# A minibinder against a Eubacteriales nuclease-domain protein

The target is a Phage-Barnase-EndoU-ColicinE5/D-RelE like nuclease 4 domain-containing protein from Eubacteriales, and the sequence used here may represent a single domain.

Target sequence: MKYKIQNTRMLSPTELLTILCKSAKLYSEYADTTLLFIFREKKSDVYDYYEVRYGKNNFMHLAGIKSETLSATAFYEACEKQIIKREDCKPRRDSNTMYAKAAVMEQMLNLRNSKCYKIGAKDLVTRYNDFEMATGNECGVIGYDSRIKKKGTQIVDNTKVPIPTTLLNNPITAYCTRPQKIMFILQKYEGESTYNKLFYEIKKDLFQTEKEFFSDELKKLITM

The starting minibinder, 63 residues long: GLTPEQIEILKEMEDELADAYDILVGNIKRLAKSGGSLEEYKEAFKRYIKRVEVVIEYSLSKL

The predicted pose of the binder on its target:
């Protein structure tokens, strides 16, 4: 499916709910896990990495939806079980924004088939610095941020691993000048100390030969 | 002759070796621009040699 970022239209209830359910199914492959994006400059053997956590409770916000009756987690689970109802899908900002996100959501959440998926951590355009890092392609972008939350007179940092906070219906080159291809995505369950699952590799068997060249710090994160 | 599977393995090896060379060239160009030390240049070549070894060993094990 190919999206045009300038061609957003109103969706029927069936169209919207179908997109949400398909997106939740894709999201279920990595919901409540931590992912490690591994990337490098073109023609370089120096690997960088970025950790993100995809929570069930992050799905509703990415869809640009709020619900008066369902928690963020319950909304995701309703989509995954295909029992979500149109009345549970209120726009967080406005209907146009919700439909614009829906137009790219399924493709953007299909992380396992992300051969054109890129990451922008450096060179973010300053007017879009609401997030510290972005992943995406020609169709859309997911922005990530780690947050410091304040509670009363204390500063409590309960988001040390960045989470997805924004889904945007624009190409990644609108937000950074030199996005880098994601070479590998590794996965671990919450509570595990190291990454033990290969979720994605840009080329078959490449991880097996390239892991030899990871830094000692990156190797310490991996058990495979 | 070689089987079609073996030919494909060798084509994949050729691609990976070309990539290894491209990485070396890219690293050398970056070091030249940044004013890299002799030790950094030596490391770039050592990593290239190691990468070639890894690619070849892996590919031969699949033949």
């Amino acid at each position: 499916m190919k999206y045009k970022i300038q061609n957003t239209r109103m969706l029927s209830p069936t169209e919207l709910l179908t997109i949400l359910c398909k997106s939740a199914k894709l999201y279920s492959e990595y919901a409540d896990t931590t992912l490690l994006f591994i990337f490098r400059e073109k023609k370089s053997d120096v690997y960088d990495y970025y950790e993100v956590r995809y929570g069930k409770n992050n799905f509703m916000h990415l869809a640009g939806i709020k619900s008066e009756t369902l928690s963020a987690t319950a909304f995701y689970e309703a989509c995954e079980k295909q029992i979500i109802k149109r009345e549970d899908c209120k726009p967080r900002r406005d209907s146009n924004t919700m439909y614009a996100k829906a137009a790219v959501m399924e493709q953007m959440l299909n992380l396992r088939n992300s051969k054109c998926y890129k990451i922008g951590a450096k060179d973010l355009v300053t007017r879009y610095n609401d997030f510290e890092m972005a992943t995406g392609n020609e169709c859309g972008v997911i922005g990530y941020d780690s947050r410091i939350k304040k509670k009363g007179t204390q500063i409590v940092d309960n988001t040390k691993v960045p989470i997805p906070t924004t889904l945007l219906n624009n190409p990644i080159t609108a937000y950074c000048t030199r996005p880098q291809k994601i070479m590998f995505i590794l996965q671990k369950y919450e509570g595990e100390s190291t990454y033990n699952k290969l979720f994605y590799e840009i080329k078959k068997d490449l991880f097996q030969t390239e892991k030899e060249f990871f830094s000692d710090e990156l190797k310490k994160l991996i058990t495979m | 002759g070689l089987t079609p599977e073996q030919i494909e393995i060798l084509k994949e090896m050729e691609d990976e070796l070309a990539d290894a060379y491209d990485i070396l060239v890219g690293n050398i160009k970056r070091l030249a621009k940044s004013g890299g030390s002799l030790e950094e240049y030596k490391e770039a070549f050592k990593r290239y040699i190691k990468r070639v070894e890894v690619v070849i060993e892996y590919s031969l094990s699949k033949l």

The site combines two charged loops with a helix. One target loop carries R40, K43, S44 and D45. The other carries K203, K204 and D205 and leads into the helix, which presents Q208, T209, E210, E212 and F213. The binder's first helix touches both loops, while its second lies against the target helix and also reaches D45 and D205.

All structures and changes in binding described here are computational predictions, not experimental observations. Each variant is built from and compared with the working design, the best one up to that point.

## 1. K50N

The edit K50N, in the binder's second helix, is disfavored by the calculation. In the starting design, K50 rests against target E212 and F213. Lysine's long hydrocarbon stem can cover an aromatic ring, and asparagine may be too short and polar to do the same. The variant cannot be placed reliably on the target, so its own contacts are unknown.

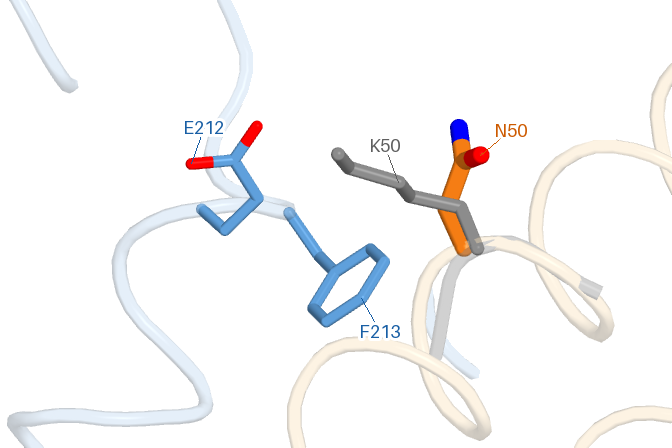
K50N beside target E212 and F213, with the variant laid onto the earlier design's pose, the old side chain gray, the new one orange and target residues blue. Throughout, dashed lines are the polar contacts of just the one model drawn; some don't hold up in repeat predictions, and the text doesn't count them.

## 2. R47A

The calculation strongly disfavors R47A, one turn earlier in the same helix. Binder R47 forms a salt bridge with target D45, and alanine has neither the reach nor the charge to replace it. No dependable binding geometry emerges for the variant, but loss of this pairing is a likely cause.

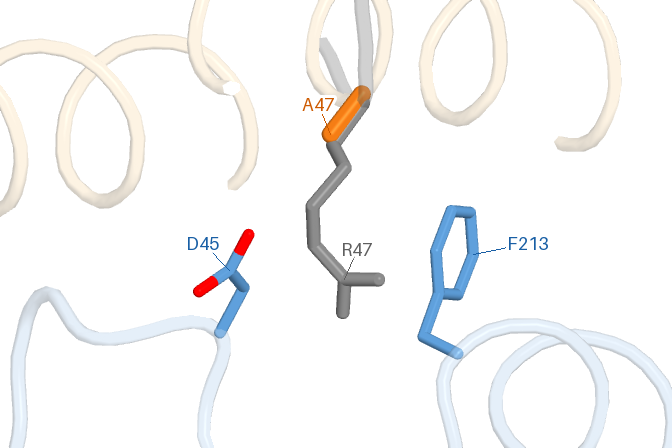
R47A with target D45 and F213.

## 3. R51K

R51K, also in the second helix, is disfavored even though it conserves the charge. Binder R51 makes salt bridges with target D45 and E210 and lies against F213. Arginine's broad, flat guanidinium group can engage carboxylates in different directions, which lysine's compact amino group probably does less well. The variant's placement is too uncertain to confirm this, and the starting sequence remains the working design.

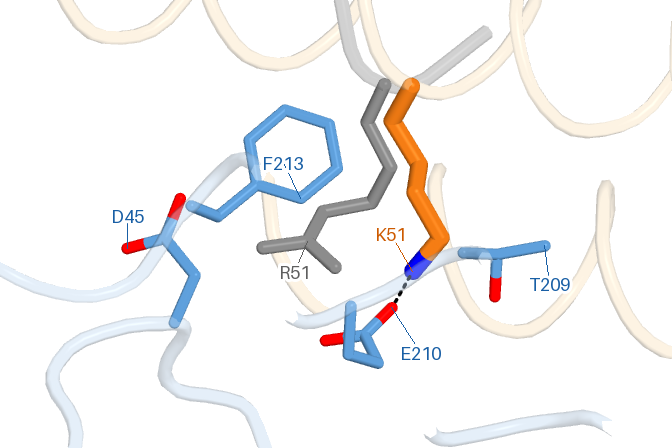
R51K among target D45, T209, E210 and F213.

## 4. E16N and V54L

Together, E16N in the first helix and V54L in the second are favored by the calculation. Binder position 16 exchanges a salt bridge with target K203 for a hydrogen bond to the backbone of K204. At position 54, valine touches only target T209, whereas the longer leucine also reaches E212 and F213.

Elsewhere, binder E12 gains a salt bridge with target K204 and binder D15 settles against K203, while binder Y58 loses its hydrogen bond to D205 and its contact with T209. The gain could come from the backbone hydrogen bond, the wider packing or these accompanying shifts. Both edits enter the working design.

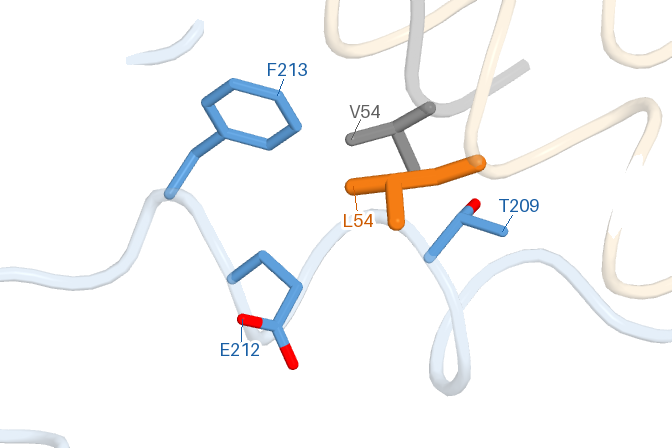
V54L with target T209, E212 and F213.

## 5. I23R

Introducing I23R into the first helix gives a variant that the calculation disfavors. Binder I23 fits against target R40, K43, S44 and D45. Arginine adds salt bridges with D45 and E210 and a hydrogen bond to the S44 backbone, but it also brings positive charge close to R40. Repulsion may outweigh the new pairings, particularly as binder R51 already engages the same carboxylates.

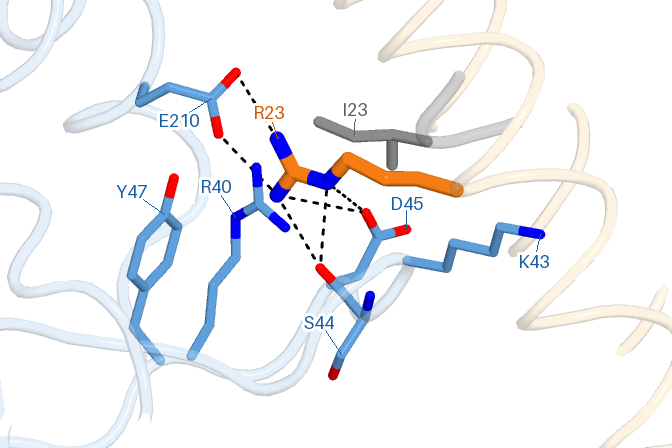
I23R surrounded by target R40, K43, S44, D45, Y47 and E210.

## 6. L54A

The calculation disfavors L54A. Binder L54 spans target T209, E212 and F213, while alanine only grazes T209. Binder Y58 recovers its hydrogen bond to target D205, and binder E12 and D15 lose contacts with target K204 and K203, respectively. The simplest inference is that a methyl group leaves too much of the target helix uncovered, and the working design keeps its leucine.

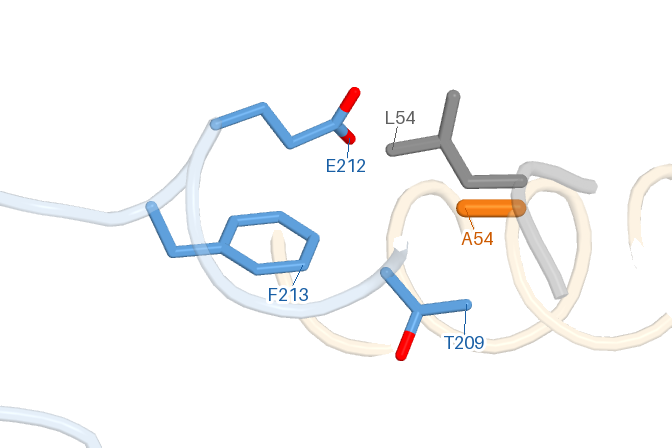
L54A opposite target T209, E212 and F213.

## 7. D15Y and N16R

The first-helix pair D15Y and N16R is neither favored nor disfavored to any clear degree. Tyrosine keeps position 15 against target K203 but gives up the salt bridge. Arginine at position 16 trades the hydrogen bond to the K204 backbone for packing against target L206, and binder E12 switches its salt bridge from K204 to K203. Gains and losses may cancel, or this loop may simply accept several arrangements. Neither edit is carried forward.

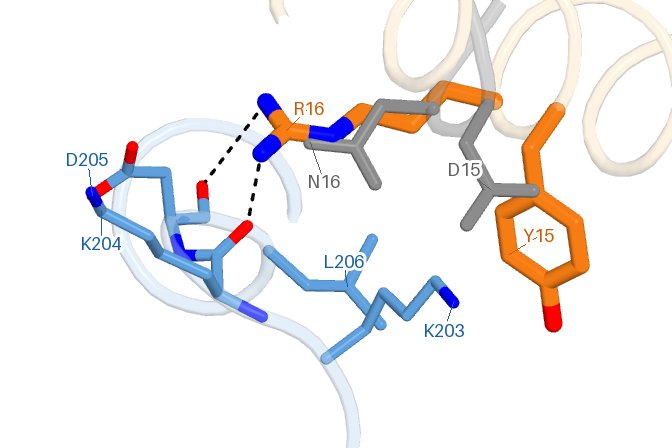
D15Y and N16R beside target K203, K204, D205 and L206.

## 8. N27D

N27D, farther along the first helix, is disfavored by the calculation. Binder N27 makes only glancing contact with target K43 and D45. Aspartate has nearly the same shape but sets a negative charge beside D45, so repulsion is a plausible cause even at this lightly engaged position.

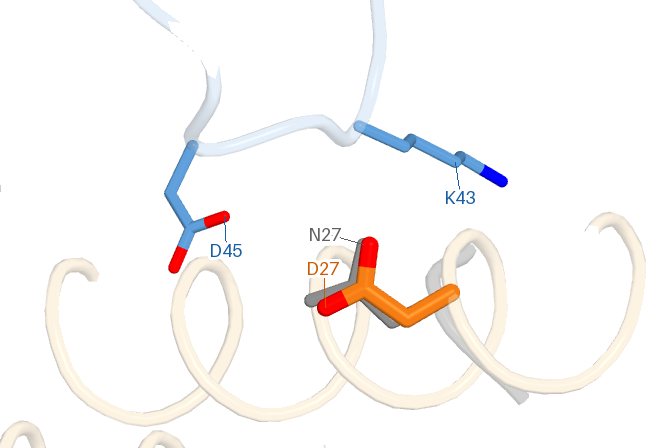
N27D near target K43 and D45.

## 9. P4K and L54V

Combining P4K with L54V leaves the predicted binding essentially unchanged. Binder position 4, near the start of the first helix, has no persistent target contact as proline or lysine. Valine at position 54 retains target T209 but withdraws from E212 and F213, while binder Y58 regains contact with T209.

Unless P4K compensates indirectly, valine serves about as well as leucine, which cautions against crediting V54L for the gain in variant 4. The working design retains P4 and L54.

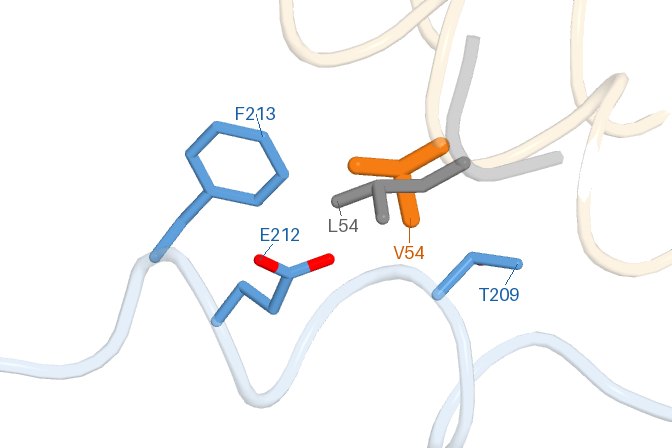
L54V with target T209, E212 and F213.

## 10. N27Y

The variant carrying N27Y is disfavored. Despite its size, tyrosine only brushes target K43 and D45, much as asparagine does. The contacts do not explain the decline.

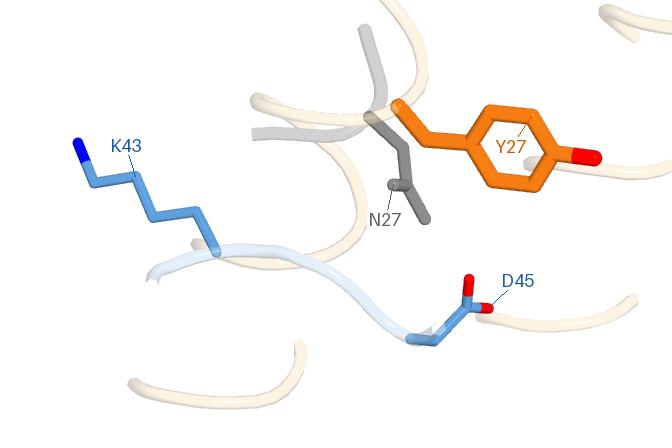
N27Y beside target K43 and D45.

## 11. E12Y and I23K

The calculation strongly disfavors E12Y and I23K together, both in the first helix. In the working design, binder E12 pairs with target K204 while lying near the like-charged D205, and binder I23 rests on R40, K43, S44 and D45. The variant has no trustworthy modelled placement. Lysine near R40 could be repelled, as proposed for arginine in variant 5, but its effect cannot be separated from that of the tyrosine.

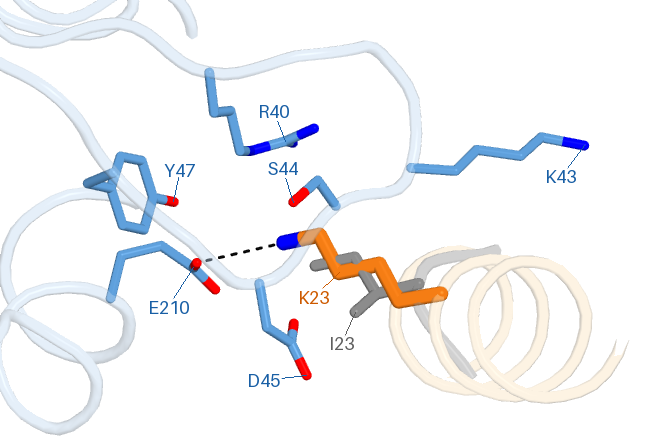
I23K with target R40, K43, S44, D45, Y47 and E210.

## 12. E12T

The single edit E12T is strongly favored by the calculation. Glutamate at this binder position faces adjacent, opposite charges on the target, forming a salt bridge with K204 at the price of approaching D205. The small, neutral threonine packs against both. Relief of repulsion, perhaps helped by a closer fit, appears to be worth more than the lost salt bridge. T12 joins the working design.

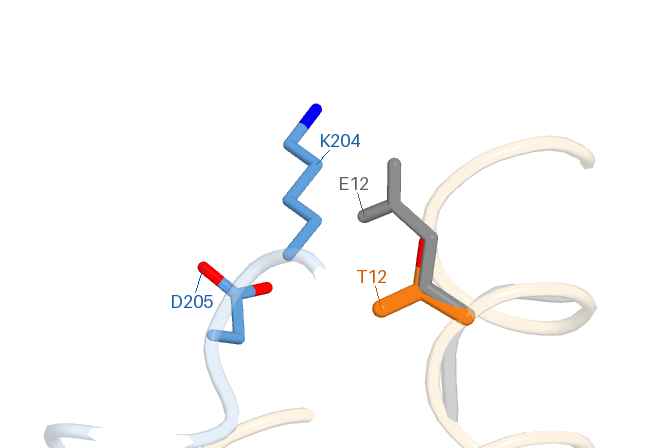
E12T next to target K204 and D205.

## 13. R47F

Against the updated working design, R47F is heavily disfavored. Binder R47 here both pairs with target D45 and lies against F213. Phenylalanine preserves only the F213 contact, and the neighboring binder R51 also loses its packing against D45. As with alanine, the result suggests that this position depends on a polar interaction with D45, for which an aromatic contact is no substitute.

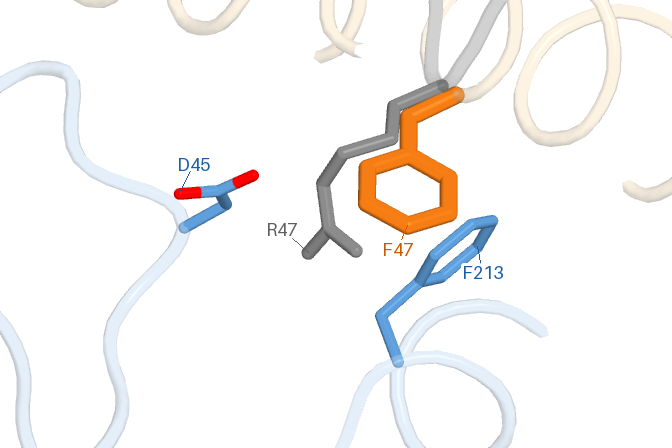
R47F with target D45 and F213.

## 14. R47H

The calculation also disfavors R47H, though less severely than R47F. Histidine stays against target F213 and replaces the salt bridge to D45 with a hydrogen bond. The series at binder position 47 thus follows a chemically reasonable order: a charged partner for D45 fares best, a largely neutral hydrogen-bond donor comes next, and nonpolar side chains fare worst. R47 stays.

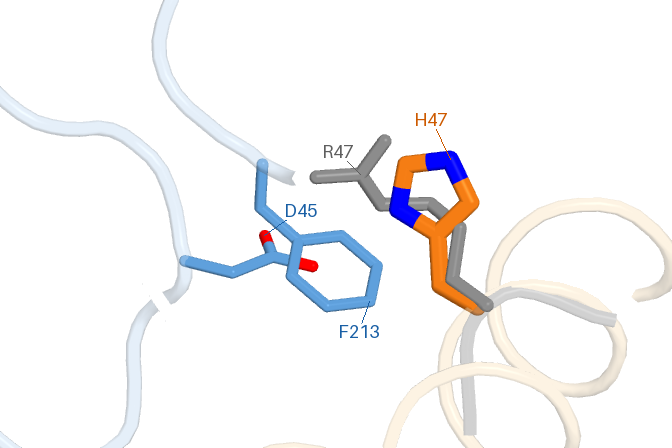
R47H beside target D45 and F213.

## 15. I23E and G26E

I23E and G26E, made together in the first helix, are strongly disfavored. Binder E23 forms a salt bridge with target R40 but lies close to the negative D45, and binder D19 loses its own bridge to R40. At binder position 26, glycine's slight contact with target K43 gives way to a glutamate with no steady partner.

Binder R30 and R51 also lose packing against target S44 and D45, respectively. The added negative charge seems to unsettle the network around this loop, although neither edit can be blamed alone.

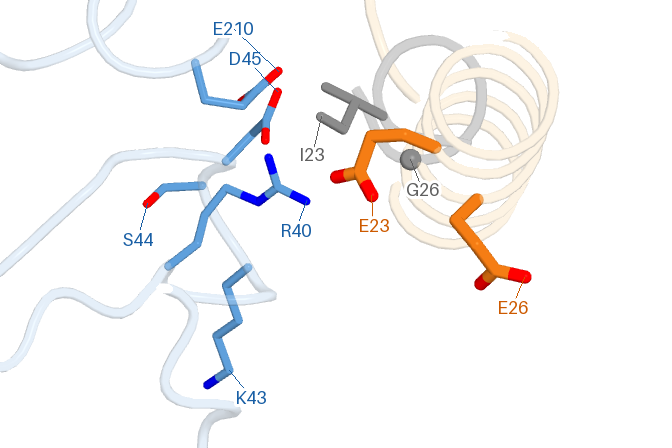
I23E and G26E with target R40, K43, S44, D45 and E210.

## 16. I23Y and Y58R

Pairing I23Y with the second-helix edit Y58R produces a variant that the calculation disfavors by a wide margin. Binder Y23 hydrogen-bonds to target R40 and touches E210, but lacks isoleucine's packing against K43, S44 and D45. Binder D19 again loses its salt bridge with R40.

At position 58, tyrosine lies against target D205 and Q208, whereas arginine leaves D205 and hydrogen-bonds to T209 and the Q208 backbone. The new hydrogen bonds apparently fail to repay the displaced contacts, and either edit or both could be responsible.

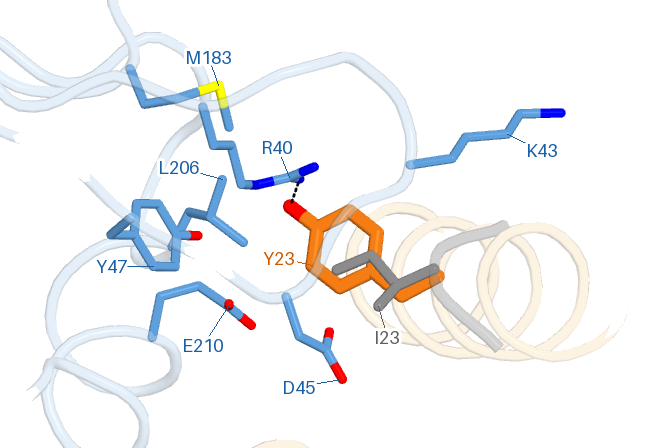
I23Y among target R40, K43, D45, Y47, M183, L206 and E210.

## 17. D19F

D19F, in the first helix, is favored by the calculation. Binder D19 makes salt bridges with target R40 and K203 but sits near the like-charged E210. Phenylalanine packs against these same residues and also reaches the hydrophobic M183 and L206, while binder I23 loses contact with R40 and S44.

Charged side chains have nonpolar stems, and together with methionine and leucine these can form a good seat for a ring. Covering that surface and removing the repulsion from E210 probably outweigh the lost salt bridges. F19 is carried forward.

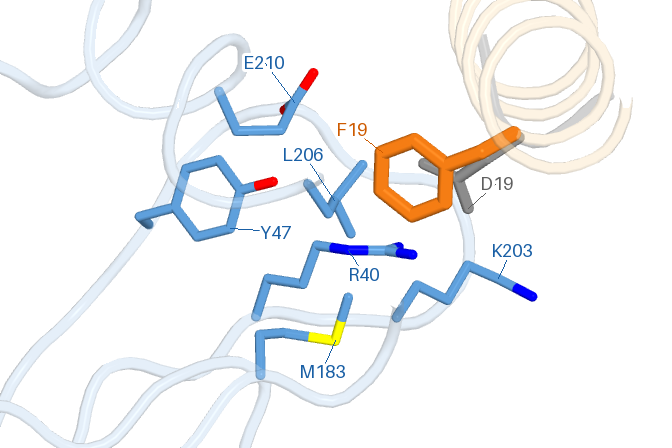
D19F with target R40, Y47, M183, K203, L206 and E210.

## The resulting design

Variant 17 is the best design overall, carrying E12T, E16N, D19F and V54L. The calculation strongly favors it over the start, and its interface is predicted with confidence.

Final sequence: GLTPEQIEILKTMEDNLAFAYDILVGNIKRLAKSGGSLEEYKEAFKRYIKRVELVIEYSLSKL

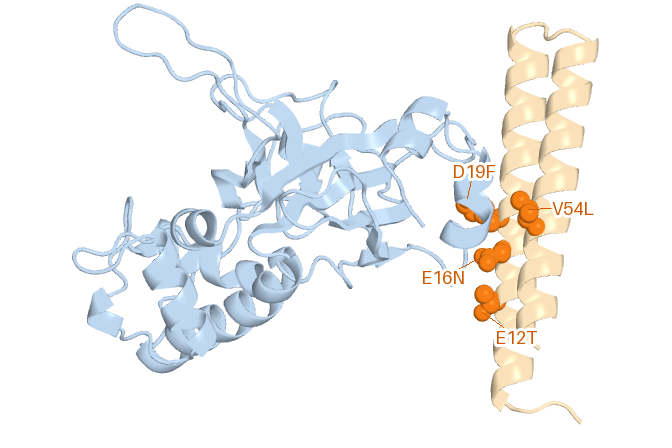
The whole final complex, with the target pale blue, the binder pale orange and the side chains that differ from the start shown as orange spheres.

## What this target wants from a binder

On the binder's second helix, the predictions favor arginine at positions 47 and 51, both pairing with target D45 and lying against F213, with R51 also engaging E210. Even lysine falls short at position 51. Position 50 does better with a long lysine against F213 than with asparagine. Position 54 needs more hydrophobic bulk than alanine against target T209, with leucine and valine apparently comparable. Binder Y58 and K62 meet target D205, though neither is tested alone.

On the first helix, the predictions favor neutral side chains where the target mixes positive and negative charges. These are a small threonine at position 12 against K204 and D205, an aromatic ring at 19 reaching M183 and L206, and isoleucine at 23 beside D45. Asparagines at 16 and 27 supply hydrogen bonds to the K204 backbone and to D45 in the final model, with position 16 seemingly the more tolerant. Binder D22 and R30, never varied, contact target K43.

The edits to avoid are those that replace either second-helix arginine, put a charge at position 23, or place aspartate or tyrosine at 27. At this site, a predicted salt bridge is a poor bargain when it also brings the side chain close to a like charge, and neutral packing is favored in its place.